Reading an antibody interface on a DUF1889 family protein

The binder covers a mostly helical, largely acidic surface on its target, a DUF1889 family protein from Pseudomonadota. It is an antibody Fv, and its residues are labelled HC for the heavy chain and LC for the light chain. Numbering is sequential along each chain rather than by an antibody scheme.

Target: MNLILEKSLDILSSVVNVSTGLAHPLDESKAKELFKALYKYGVPLKVDEVYSLAIERSWSDHHAKELSKIAEKIGNGRRVQIKYPRNWGEITVKRIIAELG

Starting design: VH: DVQLQESGPSLVKPSQTLSLTCSVTGDSITRRYWSWIRKFPGNRLEYMGFVYNKESIYYNPSLKSRISITRDTSKNQYYLDLNSVTTEDTATYYCANRSGQYWGQGTLVTVSA VL: DIVLTQSPATLSVTPGNSVSLSCRASQSVSKYLHWYQQKSHESPRLLIKYISTLESGIPSRFSGSGSGTDFTLSINSVETEDFGMYFCQQSLTMPYTFGGGTKLEIK

The two are predicted to dock like this:
Amino acid sequence: MNLILEKSLDILSSVVNVSTGLAHPLDESKAKELFKALYKYGVPLKVDEVYSLAIERSWSDHHAKELSKIAEKIGNGRRVQIKYPRNWGEITVKRIIAELG
Amino acid sequence: DVQLQESGPSLVKPSQTLSLTCSVTGDSITRRYWSWIRKFPGNRLEYMGFVYNKESIYYNPSLKSRISITRDTSKNQYYLDLNSVTTEDTATYYCANRSGQYWGQGTLVTVSA
Amino acid sequence: DIVLTQSPATLSVTPGNSVSLSCRASQSVSKYLHWYQQKSHESPRLLIKYISTLESGIPSRFSGSGSGTDFTLSINSVETEDFGMYFCQQSLTMPYTFGGGTKLEIK
């Protein structure tokens, strides 16, 4: 079981609006930062698990699919652009790792 | 509309294996994490474990050597096997998704000679 | 294992009155505290997740509060369909654990 990924999605779910029925694009910058940090720390980004973990956290099907596509790109080592990049993802993953350790 | 239903024997003899099936309709079992939970006489609930796939399975350490949770995606079912049961395993057994949004009706299993 | 202690064990109330049910954890569970209702001959029903988020379809008379180790489920103006058992559950660490329950019954 990938506890670091799970706790990361708990935190992401609290800061991204995923519960609306609105047809708005996912605000991707925090998701990208988080997955880049997870990738850097060697945490596997399995597409089907990311999708299912989001569904368990009440993400809409649309947003869960968008999230899993981001995870797929980053998990395959592909470059992704981050609008207004910050250190949030790395700080978050470091805190989770320390909290679990 | 996700629905879960437990099935299996209501009476099991000590030392035997308790085997239960959860049938899921309204969703593919590949989309979620699926769990087994039991309620003992006296209203004590115990989280037994969950399955996602062969690489993502959790078992409660109190049951670790006796429990197996598996799934069959072609039947849209997942299973509980609890080995070497005793009368202390008498409980109502529930299937549920991991986050507790959907539950089966529960099935009482009595372990008795 | 994290022990969740619920109090009182039984709470008698006249419909229309408000009540609060307590759940205390043996160590911090952060935000990972959830509440379930179970009526006689029914399965558990998720009421509140992550301390205070109502599950879809749950009446607004239910609310949750607390932090860390002390948590409260509040029912404003209890209705007859609210009688039954209430359980808290933590999902911070494995094994997930449940409280011993509070029975809400008619006075």

At the start, the HC loops lie mainly along the target from K46 to D61, while the LC loops reach target K7 and D10. All structures and binding effects here are computed estimates that await experimental confirmation.

Variant 1. The replacements are R to I at HC position 31 and Y to D at LC position 32. There is reason to expect stronger binding than in the starting design. HC I31 keeps the packing against target Y51 and the backbone hydrogen bond to S52, but gives up a hydrogen bond to Y51 and a salt bridge to D61. LC D32 trades the tyrosine's contacts with target D10 for a salt bridge to K7, although it sits near the like charge of D10. Both replacements are carried forward.

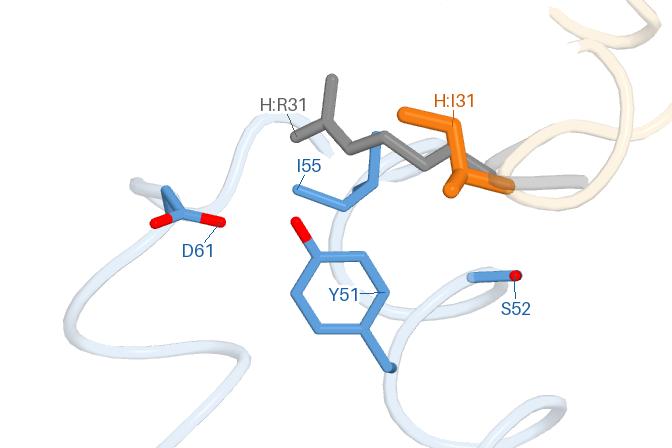
HC R to I at position 31 beside target Y51, S52, I55 and D61, with the old side chain gray, the new one orange and the target residues blue. Throughout, dashed lines are the polar contacts of just the one model drawn; some don't hold up in repeat predictions, and the text doesn't count them.

Variant 2. With T to N at HC position 30 and R to W at HC position 32, modeling suggests a large loss of affinity relative to the best design so far. HC T30 only grazes target S52, and HC R32 grazes target S52, I55 and E56. The variant cannot be placed reliably, so crowding by tryptophan is only a possibility.

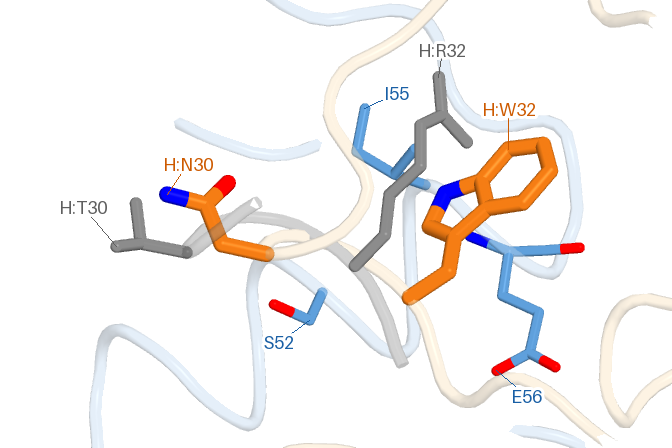
HC R to W at position 32 and T to N at position 30, near target S52, I55 and E56.

Variant 3. Changing I back to R at HC position 31 gives a binder predicted to underperform the best design so far. Arginine recovers its bonds to target Y51 and D61, and LC Y50 gains packing against target D10. These added contacts do not explain the decline, but isoleucine is favored in this background and stays.

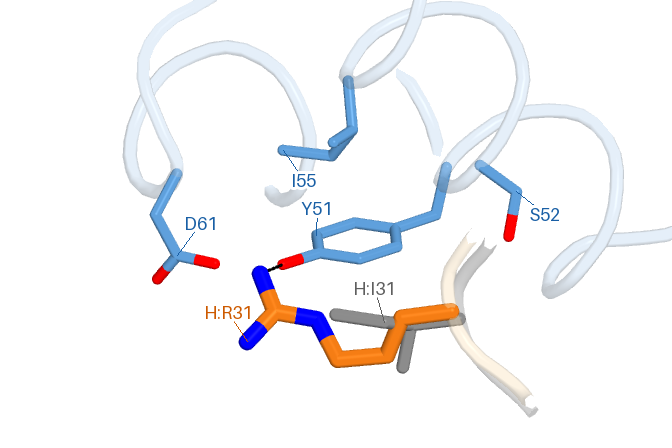
HC I to R at position 31, with target Y51, S52, I55 and D61.

Variant 4. Under L to I at LC position 92, predicted binding is essentially unaffected. Both residues hydrogen-bond to target K7 through the backbone, which plausibly makes the branching of the side chain unimportant. Leucine stays.

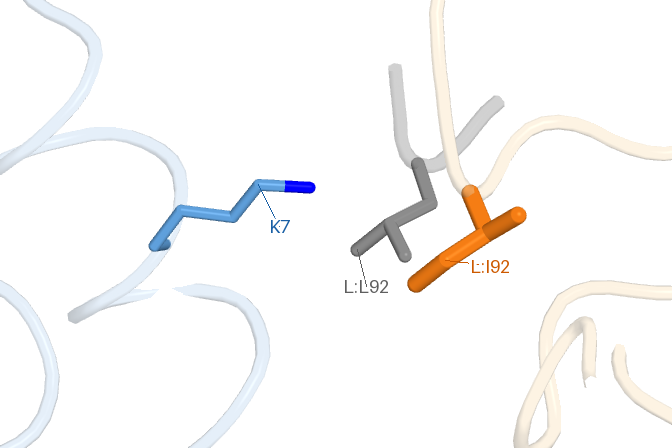
LC L to I at position 92, with target K7.

Variant 5. Three HC replacements come together: R to M at position 32, Y to N at 52 and N to Y at 97. Much weaker binding is expected. HC R32 and HC N97 touch the target only lightly, whereas HC Y52 rests against target E49 and S52 and hydrogen-bonds to S52 and the D48 backbone. Losing that ring is a plausible cause, but it is not tested alone, and no dependable complex emerges.

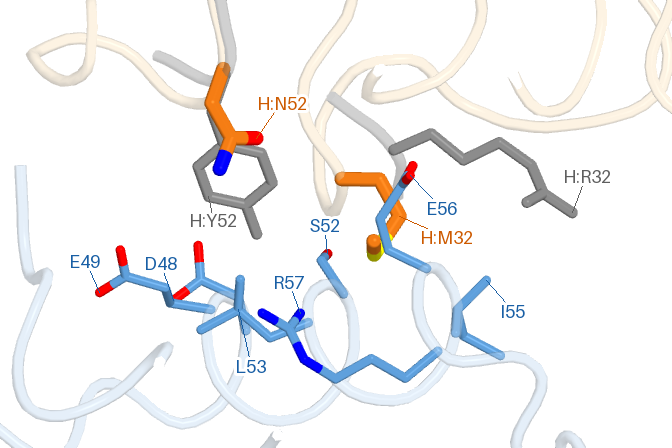
HC Y to N at position 52 and R to M at position 32, overlaid on the earlier pose near target D48, E49, S52, I55 and E56.

Variant 6. Upon S to G at HC position 56, R to Y at HC 98 and S to E at LC 91, modeling suggests that affinity falls sharply. Beforehand, HC S56 brushes target M1 and E49, HC R98 forms a salt bridge with target E6, and LC S91 makes a backbone hydrogen bond to target K7. The new arrangement is uncertain, but removing a positive charge while adding a negative one may suit this acidic surface poorly.

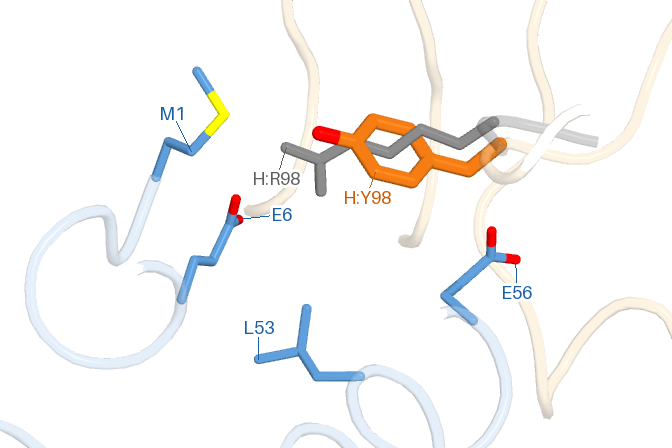
HC R to Y at position 98, overlaid on the earlier pose with target M1, E6, L53 and E56.

Variant 7. With M to E at LC position 94, the binder is predicted to outperform the best design so far. Methionine scarcely reaches target M1, while glutamate packs against it, which may help. Elsewhere, HC R98 gains a salt bridge to target E56 while approaching the positive R57, and HC Y33 loses contacts with target S52 and E56. The replacement is carried forward.

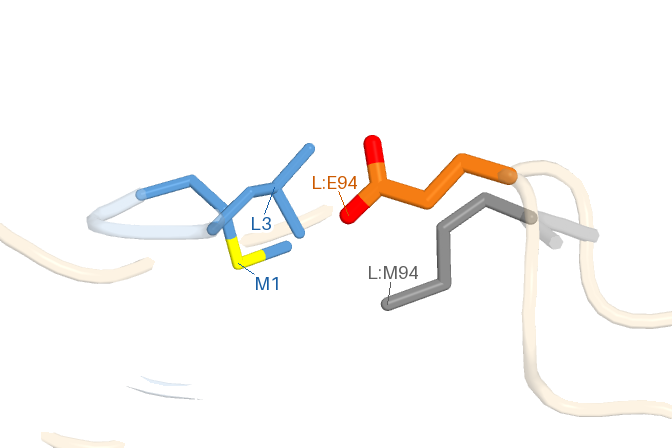
LC M to E at position 94, with target M1 and L3.

Variant 8. Under F to D at HC position 50, computed binding is far worse. The phenylalanine lies against target M1, and the variant has no trustworthy placement. A short, charged side chain is probably a poor substitute for a ring beside this nonpolar residue.

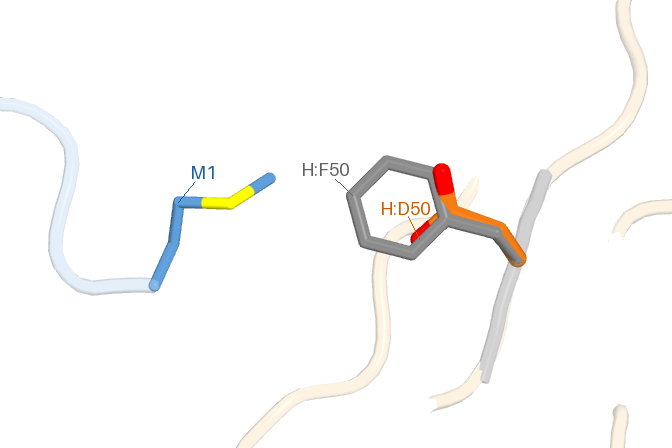
HC F to D at position 50, overlaid on the earlier pose with target M1.

Variant 9. There is reason to expect that I to R at HC position 31, with K to N at LC position 31, makes binding much weaker. Arginine again adds bonds to target Y51 and D61, while neither LC residue holds a lasting target contact. The direction matches variant 3, but the contacts do not account for the loss.

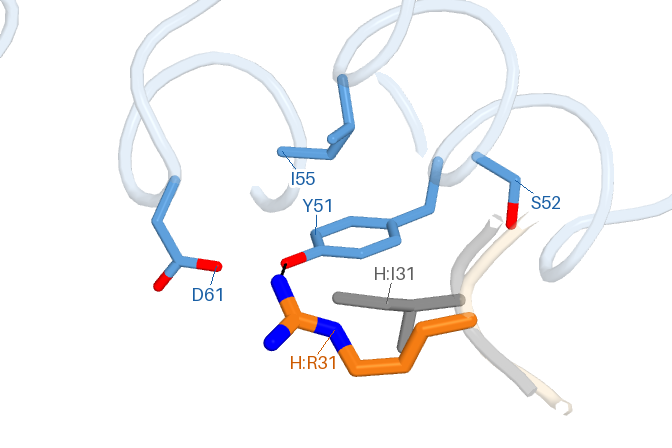
HC I to R at position 31, beside target Y51, S52, I55 and D61.

Variant 10. With S to R at LC position 30 and T to D at LC position 93, modeling suggests that affinity stays about the same. LC R30 forms a salt bridge to target E99 where serine had no stable partner, and LC 93 stays unengaged. LC S91 loses its backbone hydrogen bond to target K7, perhaps offsetting the gain. Neither replacement is kept.

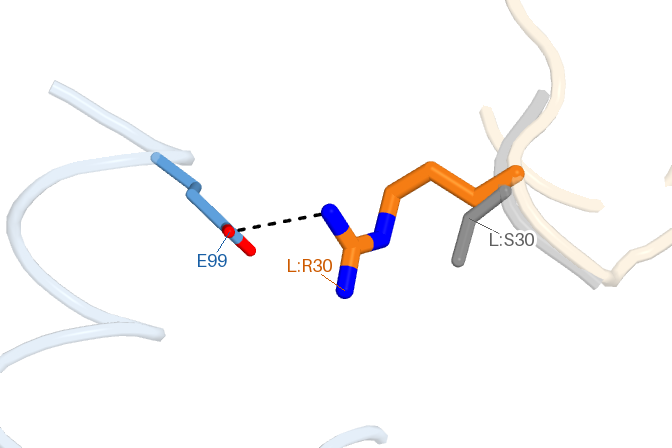
LC S to R at position 30, with target E99.

Variant 11. The replacements are Y to T at HC position 33, S to A at HC 56 and Y to E at LC 50. The binder is predicted to fall far below the best design so far. HC Y33 had hydrogen-bonded to target E49 and packed against L53, while HC S56 skimmed target E49 and LC Y50 skimmed target D10 and R57. Without a reliable structure, lost packing and repulsion from target D10 are both candidate causes.

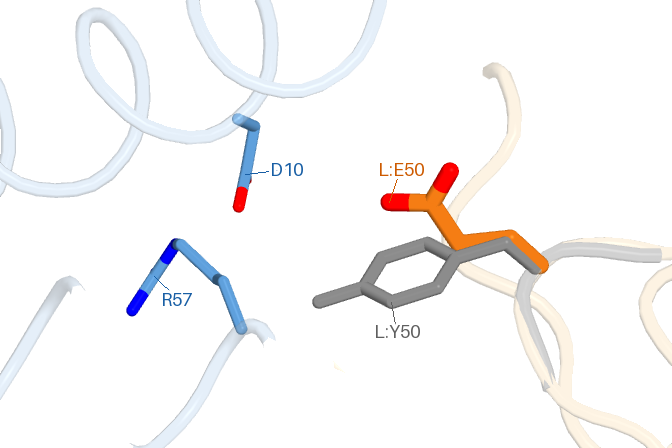
LC Y to E at position 50, overlaid on the earlier pose with target D10 and R57.

Variant 12. Under I to V at HC position 29, I to R at HC 31 and P to L at LC 95, predicted binding is better. HC R31 regains its bonds to target Y51 and D61 and now also packs against I55. HC R32 gains packing with target I55 and a salt bridge to E56. HC R98 gives up its own bridge to target E56 and its closeness to R57, and HC Y33 again meets target S52. HC 29 and LC 95 make no persistent target contact before or after, so they may act through loop shape, which could explain why arginine fares differently here. All three are carried forward.

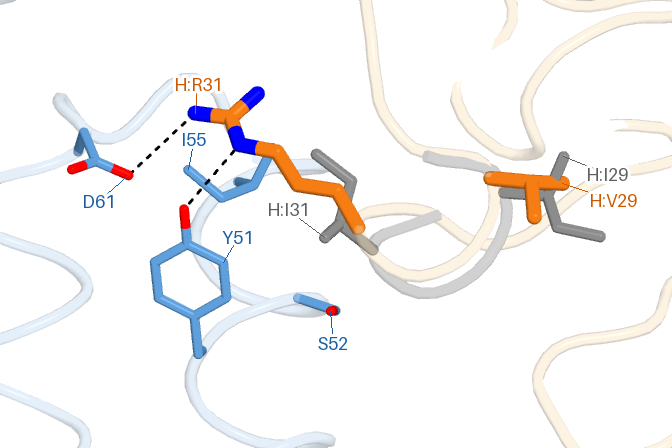
HC I to R at position 31 and I to V at position 29, with target Y51, S52, I55 and D61.

Variant 13. Combining R to Y at HC position 31 with R to K at HC position 98 is expected to weaken binding greatly. These arginines form salt bridges to target D61 and E6 respectively. Tyrosine lacks the charge and lysine has fewer hydrogen-bond donors, but the new contacts are unresolved and neither replacement can be singled out.

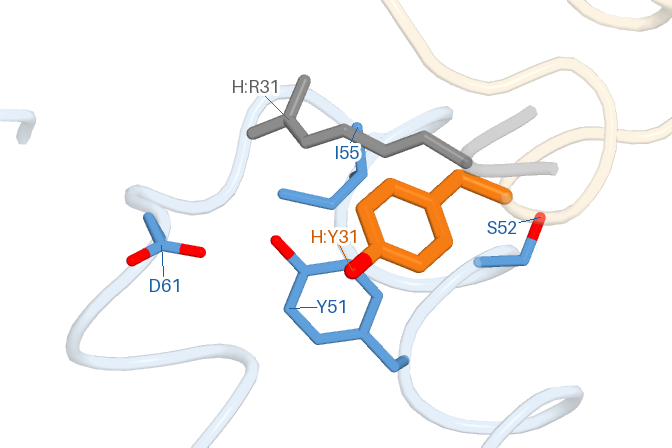
HC R to Y at position 31, with target Y51, S52, I55 and D61.

Variant 14. Upon Y to E at HC position 33, modeling suggests a large drop in affinity. The tyrosine sits against target S52 and L53, and no convincing complex is found with glutamate. It probably sacrifices that packing and brings negative charge near target E49 and E56.

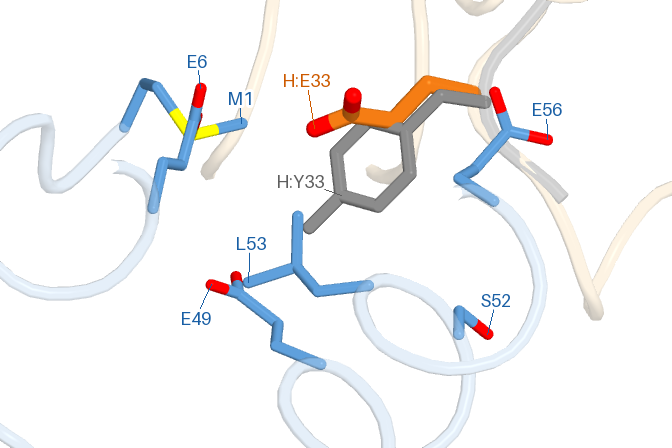
HC Y to E at position 33, overlaid on the earlier pose with target M1, E6, E49, S52, L53 and E56.

Variant 15. With S to V at HC position 56 and Y to F at LC position 50, the binder is predicted to perform like the best design so far. HC 56 remains in marginal contact with target E49. LC F50 keeps the packing against target D10 without the hydrogen bond, so the hydroxyl appears dispensable. HC R32 also gains packing with target E56, while LC K49 loses its hydrogen bond to target S58. Neither replacement is kept.

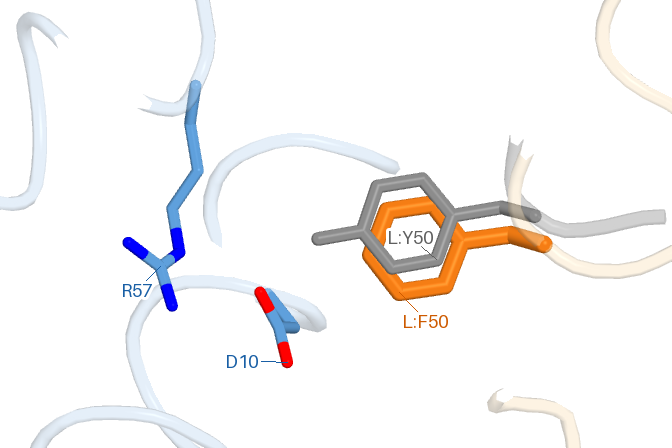
LC Y to F at position 50, with target D10 and R57.

Variant 16. Under Y to F at HC position 33 and S to R at LC position 30, computed binding is better. HC F33 still lies against target S52 and L53 and adds M1, a suitable neighbor for a nonpolar ring. LC R30 replaces the hydrogen bond that serine makes to target E99 in this background with packing and a salt bridge. Their contributions cannot be separated, and both are kept.

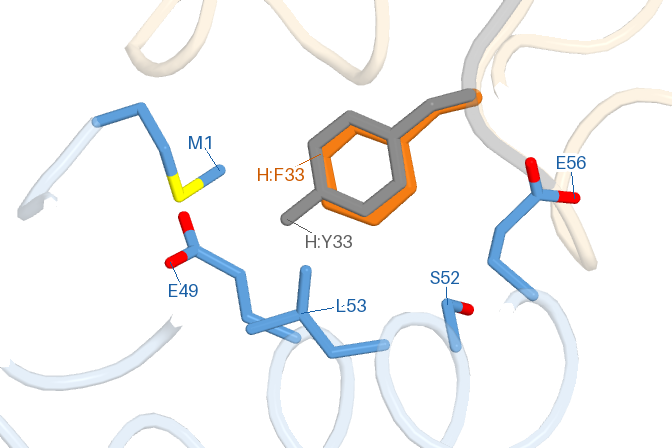
HC Y to F at position 33, with target M1, E49, S52, L53 and E56.

Variant 16 is the best design overall, with predicted binding far better than at the start. It carries HC V29 and F33 and LC R30, D32, E94 and L95, while HC 31 is back to its original arginine.

Final design: VH: DVQLQESGPSLVKPSQTLSLTCSVTGDSVTRRFWSWIRKFPGNRLEYMGFVYNKESIYYNPSLKSRISITRDTSKNQYYLDLNSVTTEDTATYYCANRSGQYWGQGTLVTVSA VL: DIVLTQSPATLSVTPGNSVSLSCRASQSVRKDLHWYQQKSHESPRLLIKYISTLESGIPSRFSGSGSGTDFTLSINSVETEDFGMYFCQQSLTELYTFGGGTKLEIK

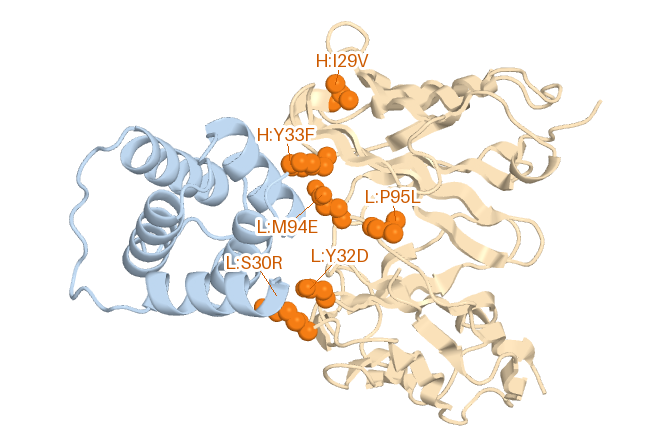
The final complex, with the target pale blue, the binder pale orange and the side chains that differ from the start as orange spheres.

For this target, the predictions favor aromatic side chains at HC 33, 50 and 52, covering target M1 and the helix from D48 to L53. Around them they favor complementary charges: arginines at HC 31, HC 32, HC 98 and LC 30 face target D61, E56, E6 and E99 respectively, while HC E55 and LC D32 face target K46 and K7. Most of these pairings are not tested alone, and charge is an incomplete guide. Glutamate is favored at LC 94 despite ending up near target E6, and the choice between arginine and isoleucine at HC 31 depends on the rest of the binder. The clearest things to avoid are acidic replacements for the rings at HC 33 and 50, and combinations that remove HC Y52 or HC R98 are also predicted to bind far worse.